Substitutions in a minibinder against a Holliday junction resolvase

The starting design is an 87-residue helical minibinder that lies across strands of its target, a Holliday junction resolvase. All structures and binding effects here are computational predictions, with no experimental measurement behind them.

Target sequence: MTKTPSYVLGRAREHSLRYKLIREGWFCIRCQGSAGGMPSANIKPVDLIAVRKGAVSFIQVSKRLNDISDEERKELRRLGRKYGARPVIAYKIGNDWMMKSIR

Starting design: MKKGKFKGSPEALIKLLKARLNGPLKKGSIKEQLKQVELLQFIFEVFLESDDAEGMSKKERKMIKKILKYLKKIKKDLKKKKKKEKK

Modelled complex:
């Protein structure tokens, strides 16, 4: 029996990537969605906002690249264009984080 | 004090704000300026609700909230300008 719900695993992945980016010199925060009391900013599917040298990236974090639907990719691109941020999907292959820009 | 060794510092956000105030928010079209102020407002709002903000002093939190009020005022003024110009 599994003791770890998928939403807990997803949050752990987000924190893992966030900590990696911080160690590499990025400013990186987690978007908590509507559950975090964010006023009017509903920026699904963005999981992390990362900033380095003035560039802003909107990052969606997943276990596998193919877990991110076409609809989610379209929305991430739209938000990137809307705000002038780079839309990125982050996923793992083995223990390695992969980052795919999806303009 | 919070034991958030993985927390981001507001210094990076203030640096971002200053860079945008001296660049796109001065020189851009009204549409570009609105895009920048909305991005900044969003980032500061997300930061205030994030785990990174749990260790901030009351003074620092007040400063971020004042920055948010300032950004909202800029946004309001830009929307008035946009309405007048009729894109």
């Amino acid at each position: 029996m599994t003791k770890t719900p998928s939403y807990v695993l997803g949050r752990a992945r987000e924190h893992s990537l966030r900590y990696k980016l911080i160690r590499e010199g990025w400013f990186c925060i987690r978007c908590q969605g509507s559950a975090g009391g964010m006023p009017s900013a509903n920026i699904k599917p963005v999981d992390l906002i990362a900033v380095r040298k003035g560039a802003v990236s909107f990052i969606q974090v997943s276990k596998r690249l193919n877990d991110i639907s076409d609809e989610e990719r379209k929305e991430l691109r739209r938000l990137g264009r809307k705000y002038g941020a780079r839309p990125v999907i982050a996923y793992k292959i083995g223990n390695d984080w992969m980052m795919k820009s999806i303009r | 004090m919070k034991k958030g060794k993985f927390k981001g510092s507001p210094e990076a956000l203030i640096k971002l704000l200053k860079a945008r105030l001296n660049g796109p928010l001065k020189k851009g079209s009204i549409k570009e300026q609105l895009k920048q102020v909305e991005l900044l407002q969003f980032i500061f709002e997300v930061f205030l609700e994030s785990d990174d903000a749990e260790g901030m002093s009351k003074k620092e939190r007040k400063m971020i909230k004042k920055i948010l009020k300032y950004l909202k005022k800029i946004k309001k003024d830009l929307k008035k300008k946009k309405k007048k110009e009729k894109k």

The binder's second helix rests Ala12 and Leu13 on target Phe27, and Leu16 on target Val51. Its third helix lays Leu39, Phe42, Ile43, Val46 and Phe47 over a hydrophobic surface that includes target Phe27, Ile29, Ile49, Val56, Phe58 and Tyr83. At the margin, binder Asp52 forms a salt bridge with target Arg18. Each mutant is made from, and compared with, the best design so far, called the incumbent.

1. Gly8→Gln is predicted to bind far more tightly. Glycine in this binder loop makes no lasting contact, whereas glutamine lies against target Ile22 and Phe27 and hydrogen-bonds to the backbone of target Cys28. Its methylenes suit the nonpolar side chains and its amide suits an exposed strand backbone, which probably explains the gain. Binder Leu16 also picks up target Phe27 and Arg52, while binder Arg20 loses its hydrogen bond to target Gly54. The mutant becomes the incumbent.

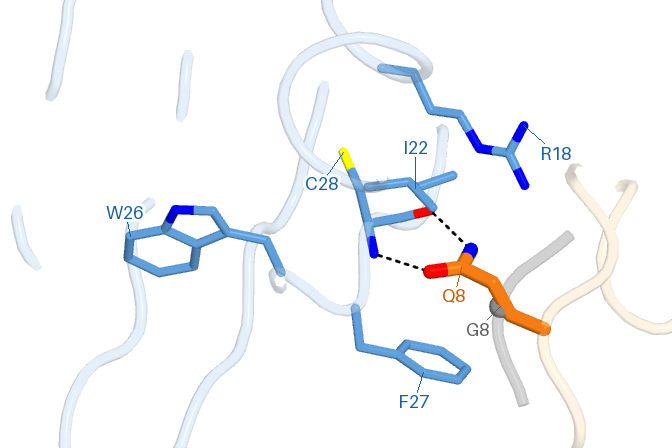
Gly8→Gln beside target Ile22, Phe27 and Cys28, with the old side chain gray, the new one orange and target residues blue. Each close-up shows one of several predicted models, with close polar atoms joined by dashes; the text follows the consensus of the predictions, so the two can differ.

2. Phe6→Arg/Glu38→Arg/Leu39→Ile/Phe47→Leu ranks about the same, and the incumbent stays. Binder position 6 gives up target Tyr19, while Arg38 meets target Tyr83 more fully than glutamate does. In the third helix, Ile39 keeps target Val56 and Tyr83 but trades Phe58 for Ala85, and Leu47 still covers target Phe27 and Ile29. The hydrophobic face is preserved, although gains and losses may be cancelling.

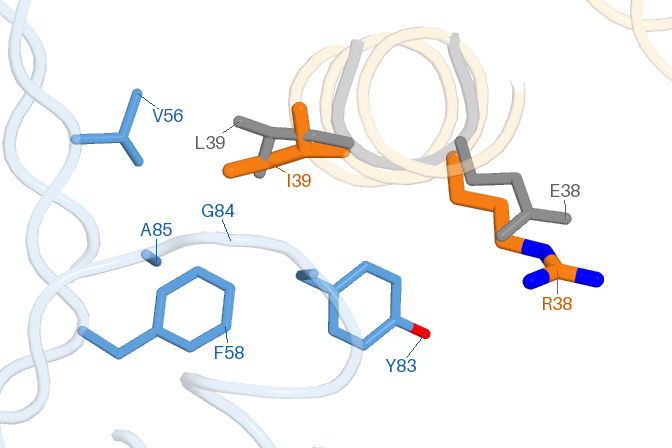
Leu39→Ile and Glu38→Arg with target Val56, Phe58, Tyr83 and Ala85.

3. Arg20→Leu/Lys35→Asn/Phe42→Lys/Phe47→Ala ranks far worse and is discarded. The pose shifts, and the binder's third helix sheds contacts. Asn35 lacks lysine's hydrogen bond to the backbone of target Arg81, and Ala47 no longer reaches target Phe27. Lys42 bonds to the backbone of target Ser40 but abandons target Ile49, Phe58 and Tyr83. Binder position 20 stays marginal. Losing the aromatic cover is a plausible cause, but no substitution is isolated.

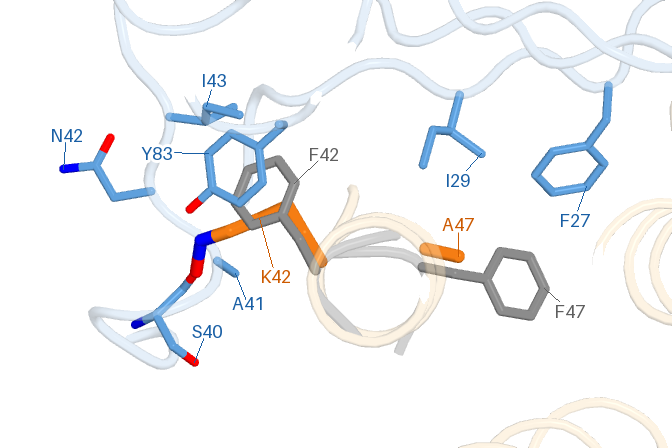
Phe42→Lys and Phe47→Ala near target Phe27, Ile29, Ser40, Ile43 and Tyr83.

4. With Leu13→Tyr, the binder is predicted to bind far more weakly. Tyrosine still touches target Phe27 from the second helix, but binder Ala12 loses that ring and binder Lys35 loses target Gly84. The larger, more polar side chain may disturb how the helix seats. Leucine is retained.

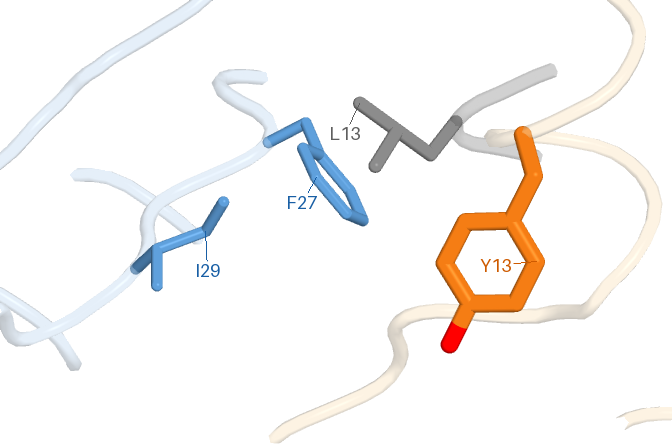
Leu13→Tyr beside target Phe27 and Ile29.

5. Lys5→Phe/Arg20→Tyr/Phe47→Asp/Glu49→Thr ranks far worse and is dropped. No reliable complex emerges, so the new contacts are unknown. In the incumbent, binder Lys5 and Arg20 only graze the target, Glu49 hydrogen-bonds to target Ser40, and Phe47 covers target Phe27 and Ile29. A carboxylate facing that nonpolar pair is a likely liability, though the other substitutions may contribute.

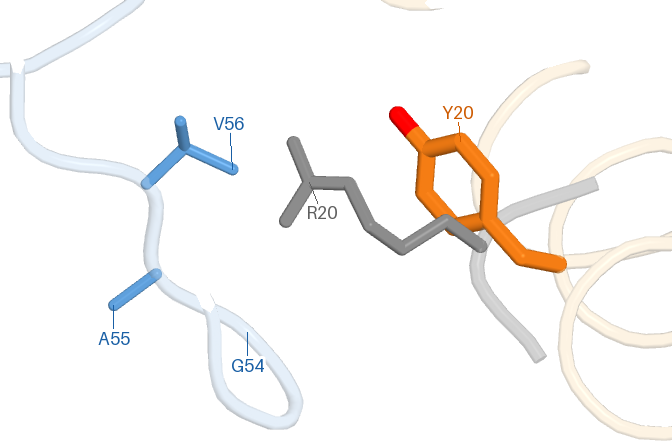
Arg20→Tyr near target Gly54, Ala55 and Val56, with the mutant laid onto the incumbent's pose.

6. Phe6→Met leaves predicted binding essentially unchanged. Methionine takes over the contact between the binder's first helix and target Tyr19, suggesting that this peripheral site does not need an aromatic ring. The incumbent keeps phenylalanine.

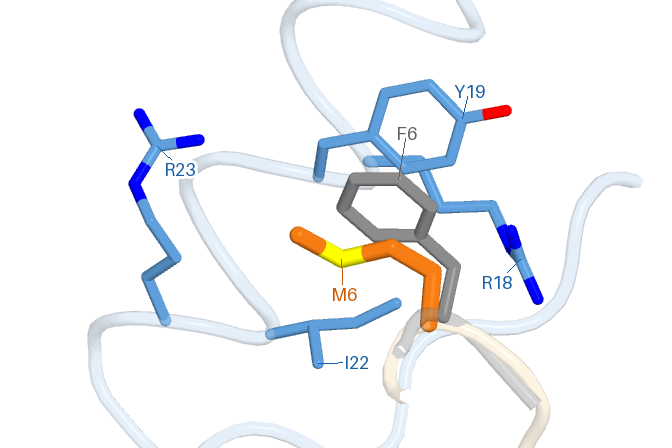
Phe6→Met with target Arg18, Tyr19 and Ile22.

7. Leu16→Ala ranks level with the incumbent and is not adopted. The shorter side chain in the second helix keeps target Val51 but loses target Phe27 and Arg52. Meanwhile, the backbone of binder Ala16 hydrogen-bonds to that of target Gly54, and binder Arg20 regains its bond there. A closer approach to this target loop may offset the lost nonpolar contact.

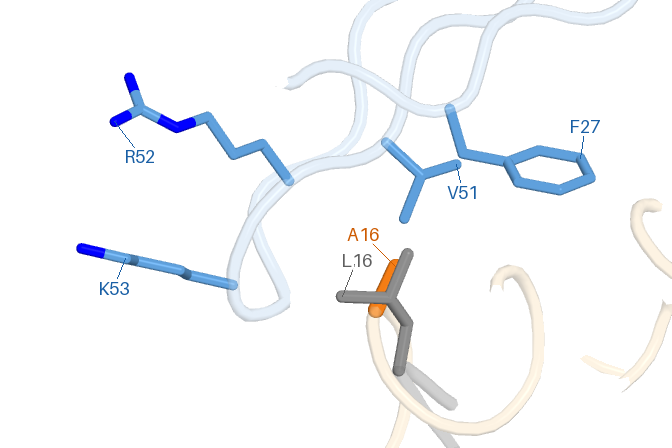
Leu16→Ala with target Phe27, Val51, Arg52 and Lys53.

8. Leu13→Gln is predicted to bind far more weakly, so leucine stays. Glutamine still meets target Phe27, and binder Leu17 joins it, but binder Ala12 again loses the ring and binder Ile43 loses target Val51. Together with the tyrosine result, this suggests that the site wants a compact, wholly nonpolar side chain, and that touching the ring is not enough.

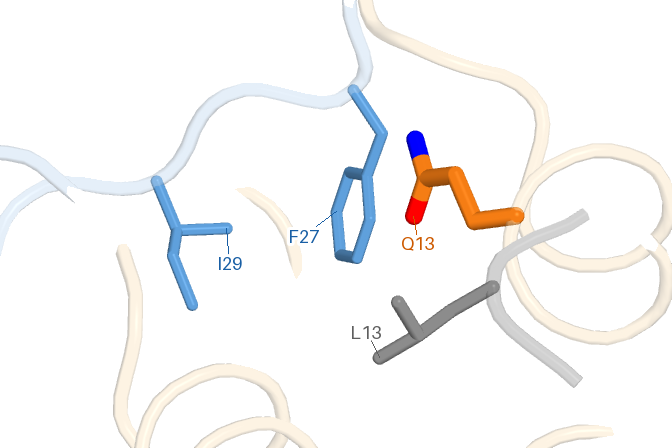
Leu13→Gln beside target Phe27 and Ile29.

9. Val46→Thr ranks better and becomes the incumbent. Threonine resembles valine in shape and meets the same target residues, Cys31 and Ile49, from the third helix. Elsewhere, binder Leu16 gains target Lys53 and binder Phe42 loses target Ile43. The new hydroxyl shows no hydrogen bond to the target, and the contacts do not explain the improvement.

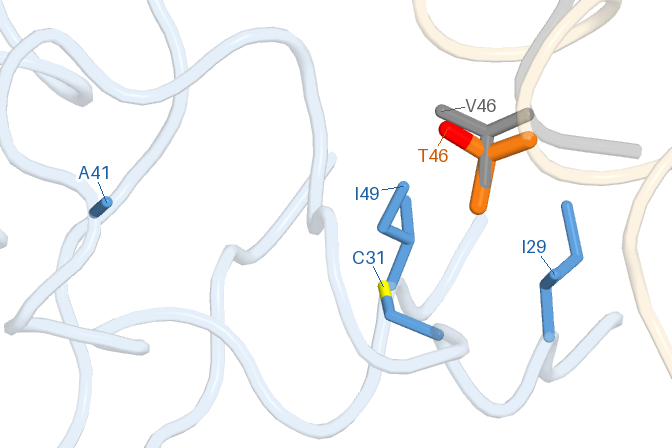
Val46→Thr among target Ile29, Cys31, Ala41 and Ile49.

10. Lys35→Arg makes no appreciable difference to predicted binding, and the incumbent stands. Both long, basic side chains run from the third helix along target Lys82, Tyr83 and Gly84. Arginine lacks lysine's hydrogen bond to the backbone of target Arg81, so that bond appears dispensable when the other contacts persist.

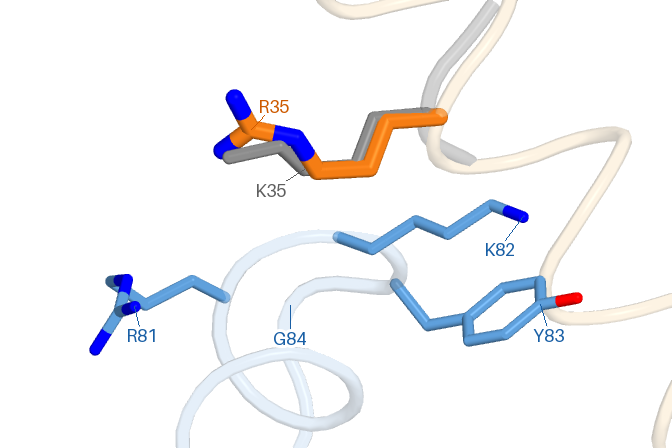
Lys35→Arg alongside target Arg81, Lys82, Tyr83 and Gly84.

11. Gln8→Leu ranks far worse and is rejected. Leucine keeps target Phe27 but loses target Ile22, and its side chain cannot hydrogen-bond to the backbone of target Cys28. Binder Leu16 and Leu17 also lose contacts with target Val51, Arg52 and Lys53. Glutamine's reach and polar tip thus seem to anchor the loop and help position the helix that follows.

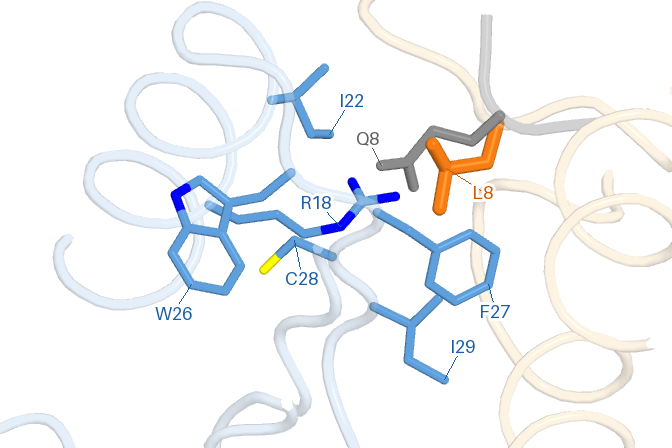
Gln8→Leu with target Ile22, Phe27 and Cys28.

12. Phe6→Leu/Ile43→Trp/Thr46→Val/Asp51→Gln ranks far worse and is not kept. Its placement on the target is too uncertain to read. In the incumbent, binder Ile43 sits against target Val51 and Val56, where tryptophan may be too bulky. Binder Asp51, in the fourth helix, hydrogen-bonds to target Gln32 and forms a salt bridge with target Arg30 that neutral glutamine cannot make. The mutant also alters the contact with target Tyr19 and undoes the favorable threonine, so the cause remains unresolved.

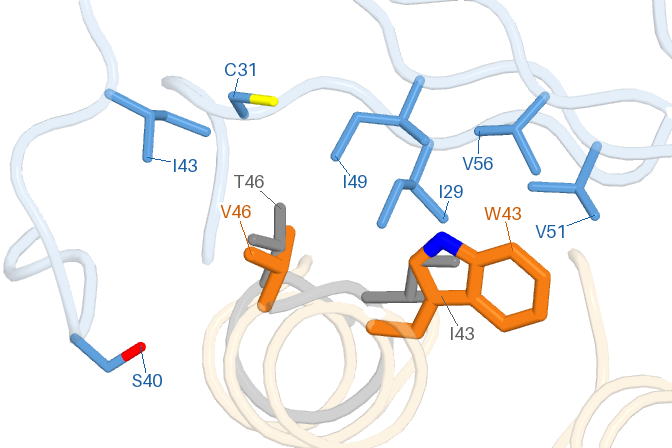
Ile43→Trp and Thr46→Val near target Cys31, Ile49, Val51 and Val56.

13. Gln8→Glu is predicted to bind more weakly, and glutamine is retained. Glutamate keeps target Ile22 and Phe27 and a modelled hydrogen bond to the backbone of target Cys28, though binder Leu16 loses target Lys53. The contacts therefore say little about the decline. Partly burying a charge beside nonpolar residues may cost more than burying a neutral amide.

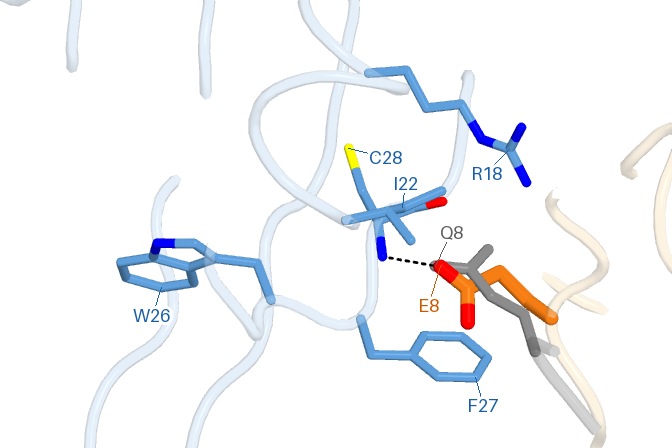
Gln8→Glu with target Ile22, Phe27 and Cys28.

14. Leu13→Phe/Arg20→Glu/Phe42→Arg/Phe47→Tyr ranks far worse, leaving the incumbent in place. The prediction settles on no dependable binding mode. Binder position 20 is peripheral, but Leu13 and Phe47 both meet target Phe27 in the incumbent, and Phe42 lies against target Ile49, Phe58 and Tyr83. Added bulk at the first site and charge at the second could each be harmful, and their effects cannot be separated.

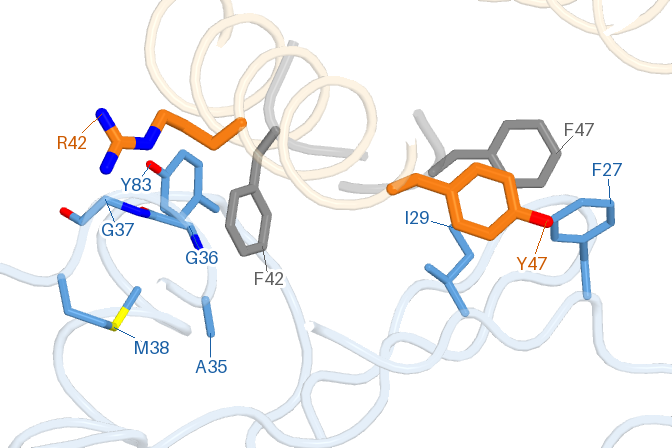
Phe42→Arg and Phe47→Tyr near target Phe27, Ile29, Gly36 and Tyr83, with the mutant laid onto the incumbent's pose.

15. Lys7→Ile/Lys35→Arg/Phe42→Leu/Thr46→Tyr is predicted to bind more tightly, and all four substitutions are carried forward. Binder Tyr46 keeps target Cys31 and Ile49, extends to target Pro39 and Ile43, and hydrogen-bonds to the backbone of target Ala41 and Ile43. One helical turn away, binder Leu42 keeps target Phe58 and Tyr83, gains target Ile43 and gives up target Gly36 and Ile49, perhaps leaving room for the tyrosine.

Binder Gln41 also gains a hydrogen bond to target Ser40, and binder Glu45 gains target Pro39. Binder Ile7 has no lasting contact, and Arg35 is neutral when tried alone. The fuller engagement of the target loop is an attractive explanation, but no mutant isolates it.

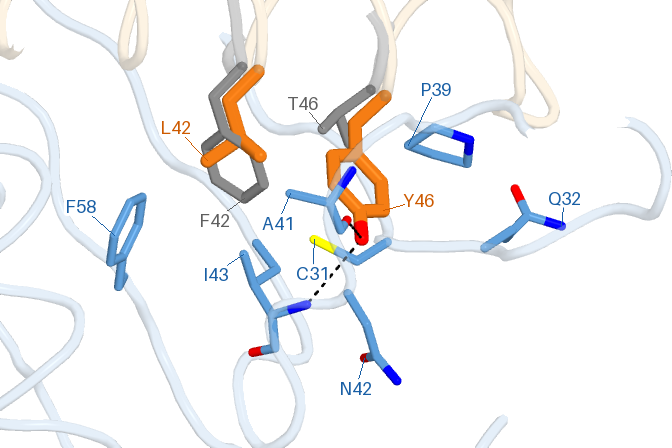
Thr46→Tyr and Phe42→Leu with target Cys31, Pro39, Ala41, Ile43 and Phe58.

16. Phe6→Tyr/Gln8→Ile/Leu39→His/Glu45→Lys ranks far worse and is set aside. No trustworthy complex is obtained. Binder Ile8 lacks the amide that bonds to target Cys28, and His39 brings polarity to the site formed by target Val56, Phe58 and Tyr83. Lys45 reverses the charge of a binder residue that hydrogen-bonds to target Ser40, while Tyr6 adds a hydroxyl near target Tyr19. Any of these may contribute.

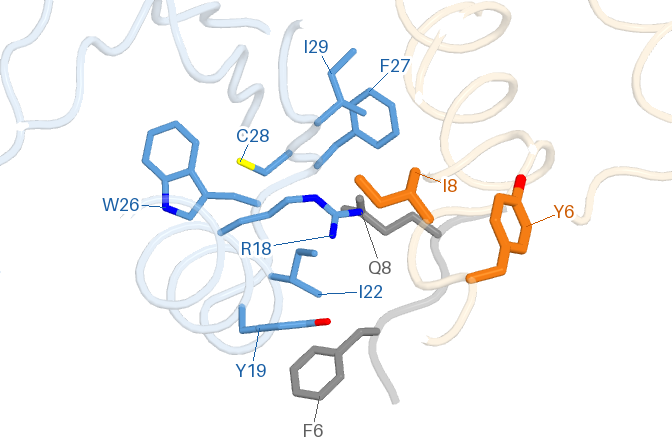
Gln8→Ile and Phe6→Tyr near target Tyr19, Ile22, Phe27 and Cys28.

17. For Gly4→Glu, the ranking is about the same. Neither residue makes a persistent target contact from this position in the binder's first helix, consistent with the lack of effect. Glycine stays.

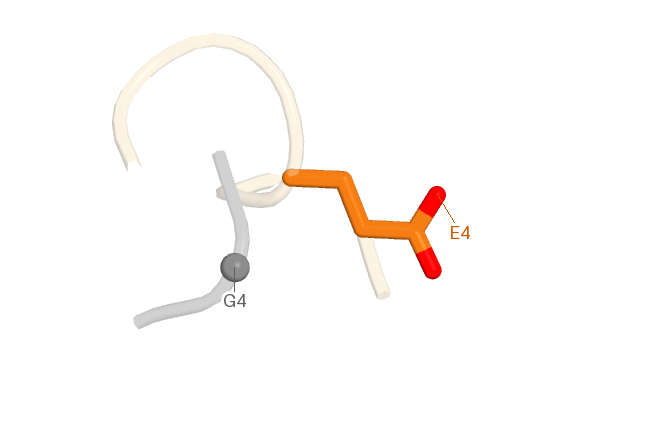
Gly4→Glu, with no target residue close enough to be drawn.

18. Gln8→Phe/Leu13→Phe/Glu45→Tyr/Tyr46→Val is predicted to bind far more weakly and is discarded. Binder Phe8 loses steady contact with the target, although Phe13 still touches target Phe27. Binder Tyr45 meets target Met38 and Ala41 but lacks glutamate's hydrogen bonds to target Ser40. Binder Val46 contacts target Ile29, Cys31 and Ala41 without tyrosine's bonds to the loop backbone. Losing polar anchors at separate sites probably matters, but their shares are unknown.

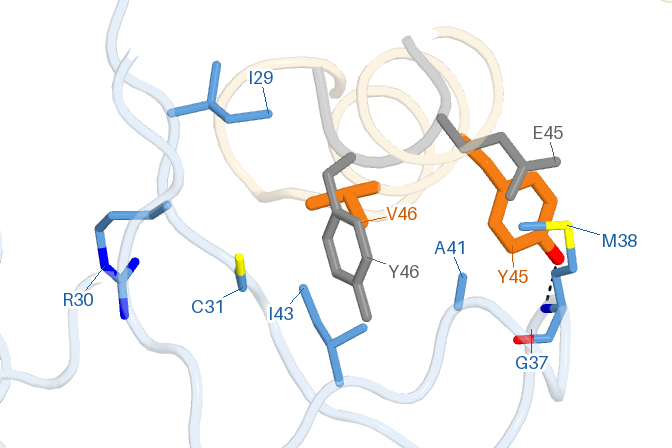
Tyr46→Val and Glu45→Tyr with target Ile29, Cys31, Met38, Ala41 and Ile43.

The best design overall is mutant 15, which ranks far better than the start and has a confidently predicted interface. It carries Lys7→Ile/Gly8→Gln/Lys35→Arg/Phe42→Leu/Val46→Tyr.

Final design: MKKGKFIQSPEALIKLLKARLNGPLKKGSIKEQLRQVELLQLIFEYFLESDDAEGMSKKERKMIKKILKYLKKIKKDLKKKKKKEKK

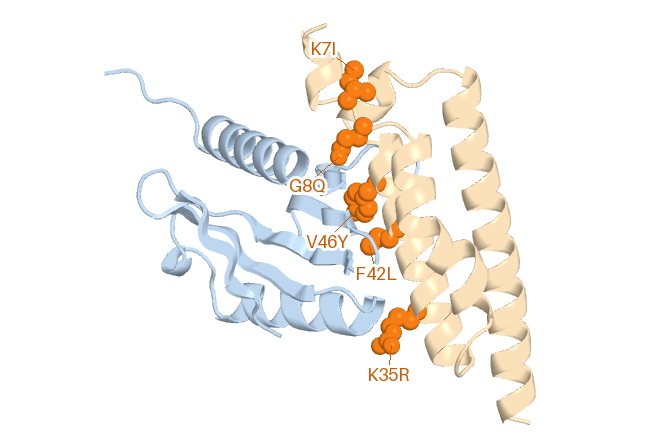
The final complex, with the target pale blue, the binder pale orange and the side chains that differ from the start shown as orange spheres.

The predictions favor a hydrophobic binder face bordered by well-placed hydrogen bonds. The clearest preferences are at binder position 8, for a neutral glutamine that reaches the backbone of target Cys28, and at position 13, for leucine against target Phe27. Binder positions 39, 42, 43 and 47 appear to need nonpolar side chains of moderate size over the target's strands and Tyr83. Binder Tyr46, in company with Leu42 and Glu45, engages the target loop from Met38 to Ile43, while binder Asp51 and Asp52 pair with target Arg30 and Arg18. These latter preferences rest on modelled contacts and combined substitutions, so they are less certain.

Binder positions 4, 6, 16 and 35 tolerate the single substitutions tried. The predictions disfavor glycine, nonpolar or acidic residues at position 8, and bulkier or polar residues at position 13. More tentatively, they argue against charge within the hydrophobic face and against removing the hydrogen bonds to the target loop.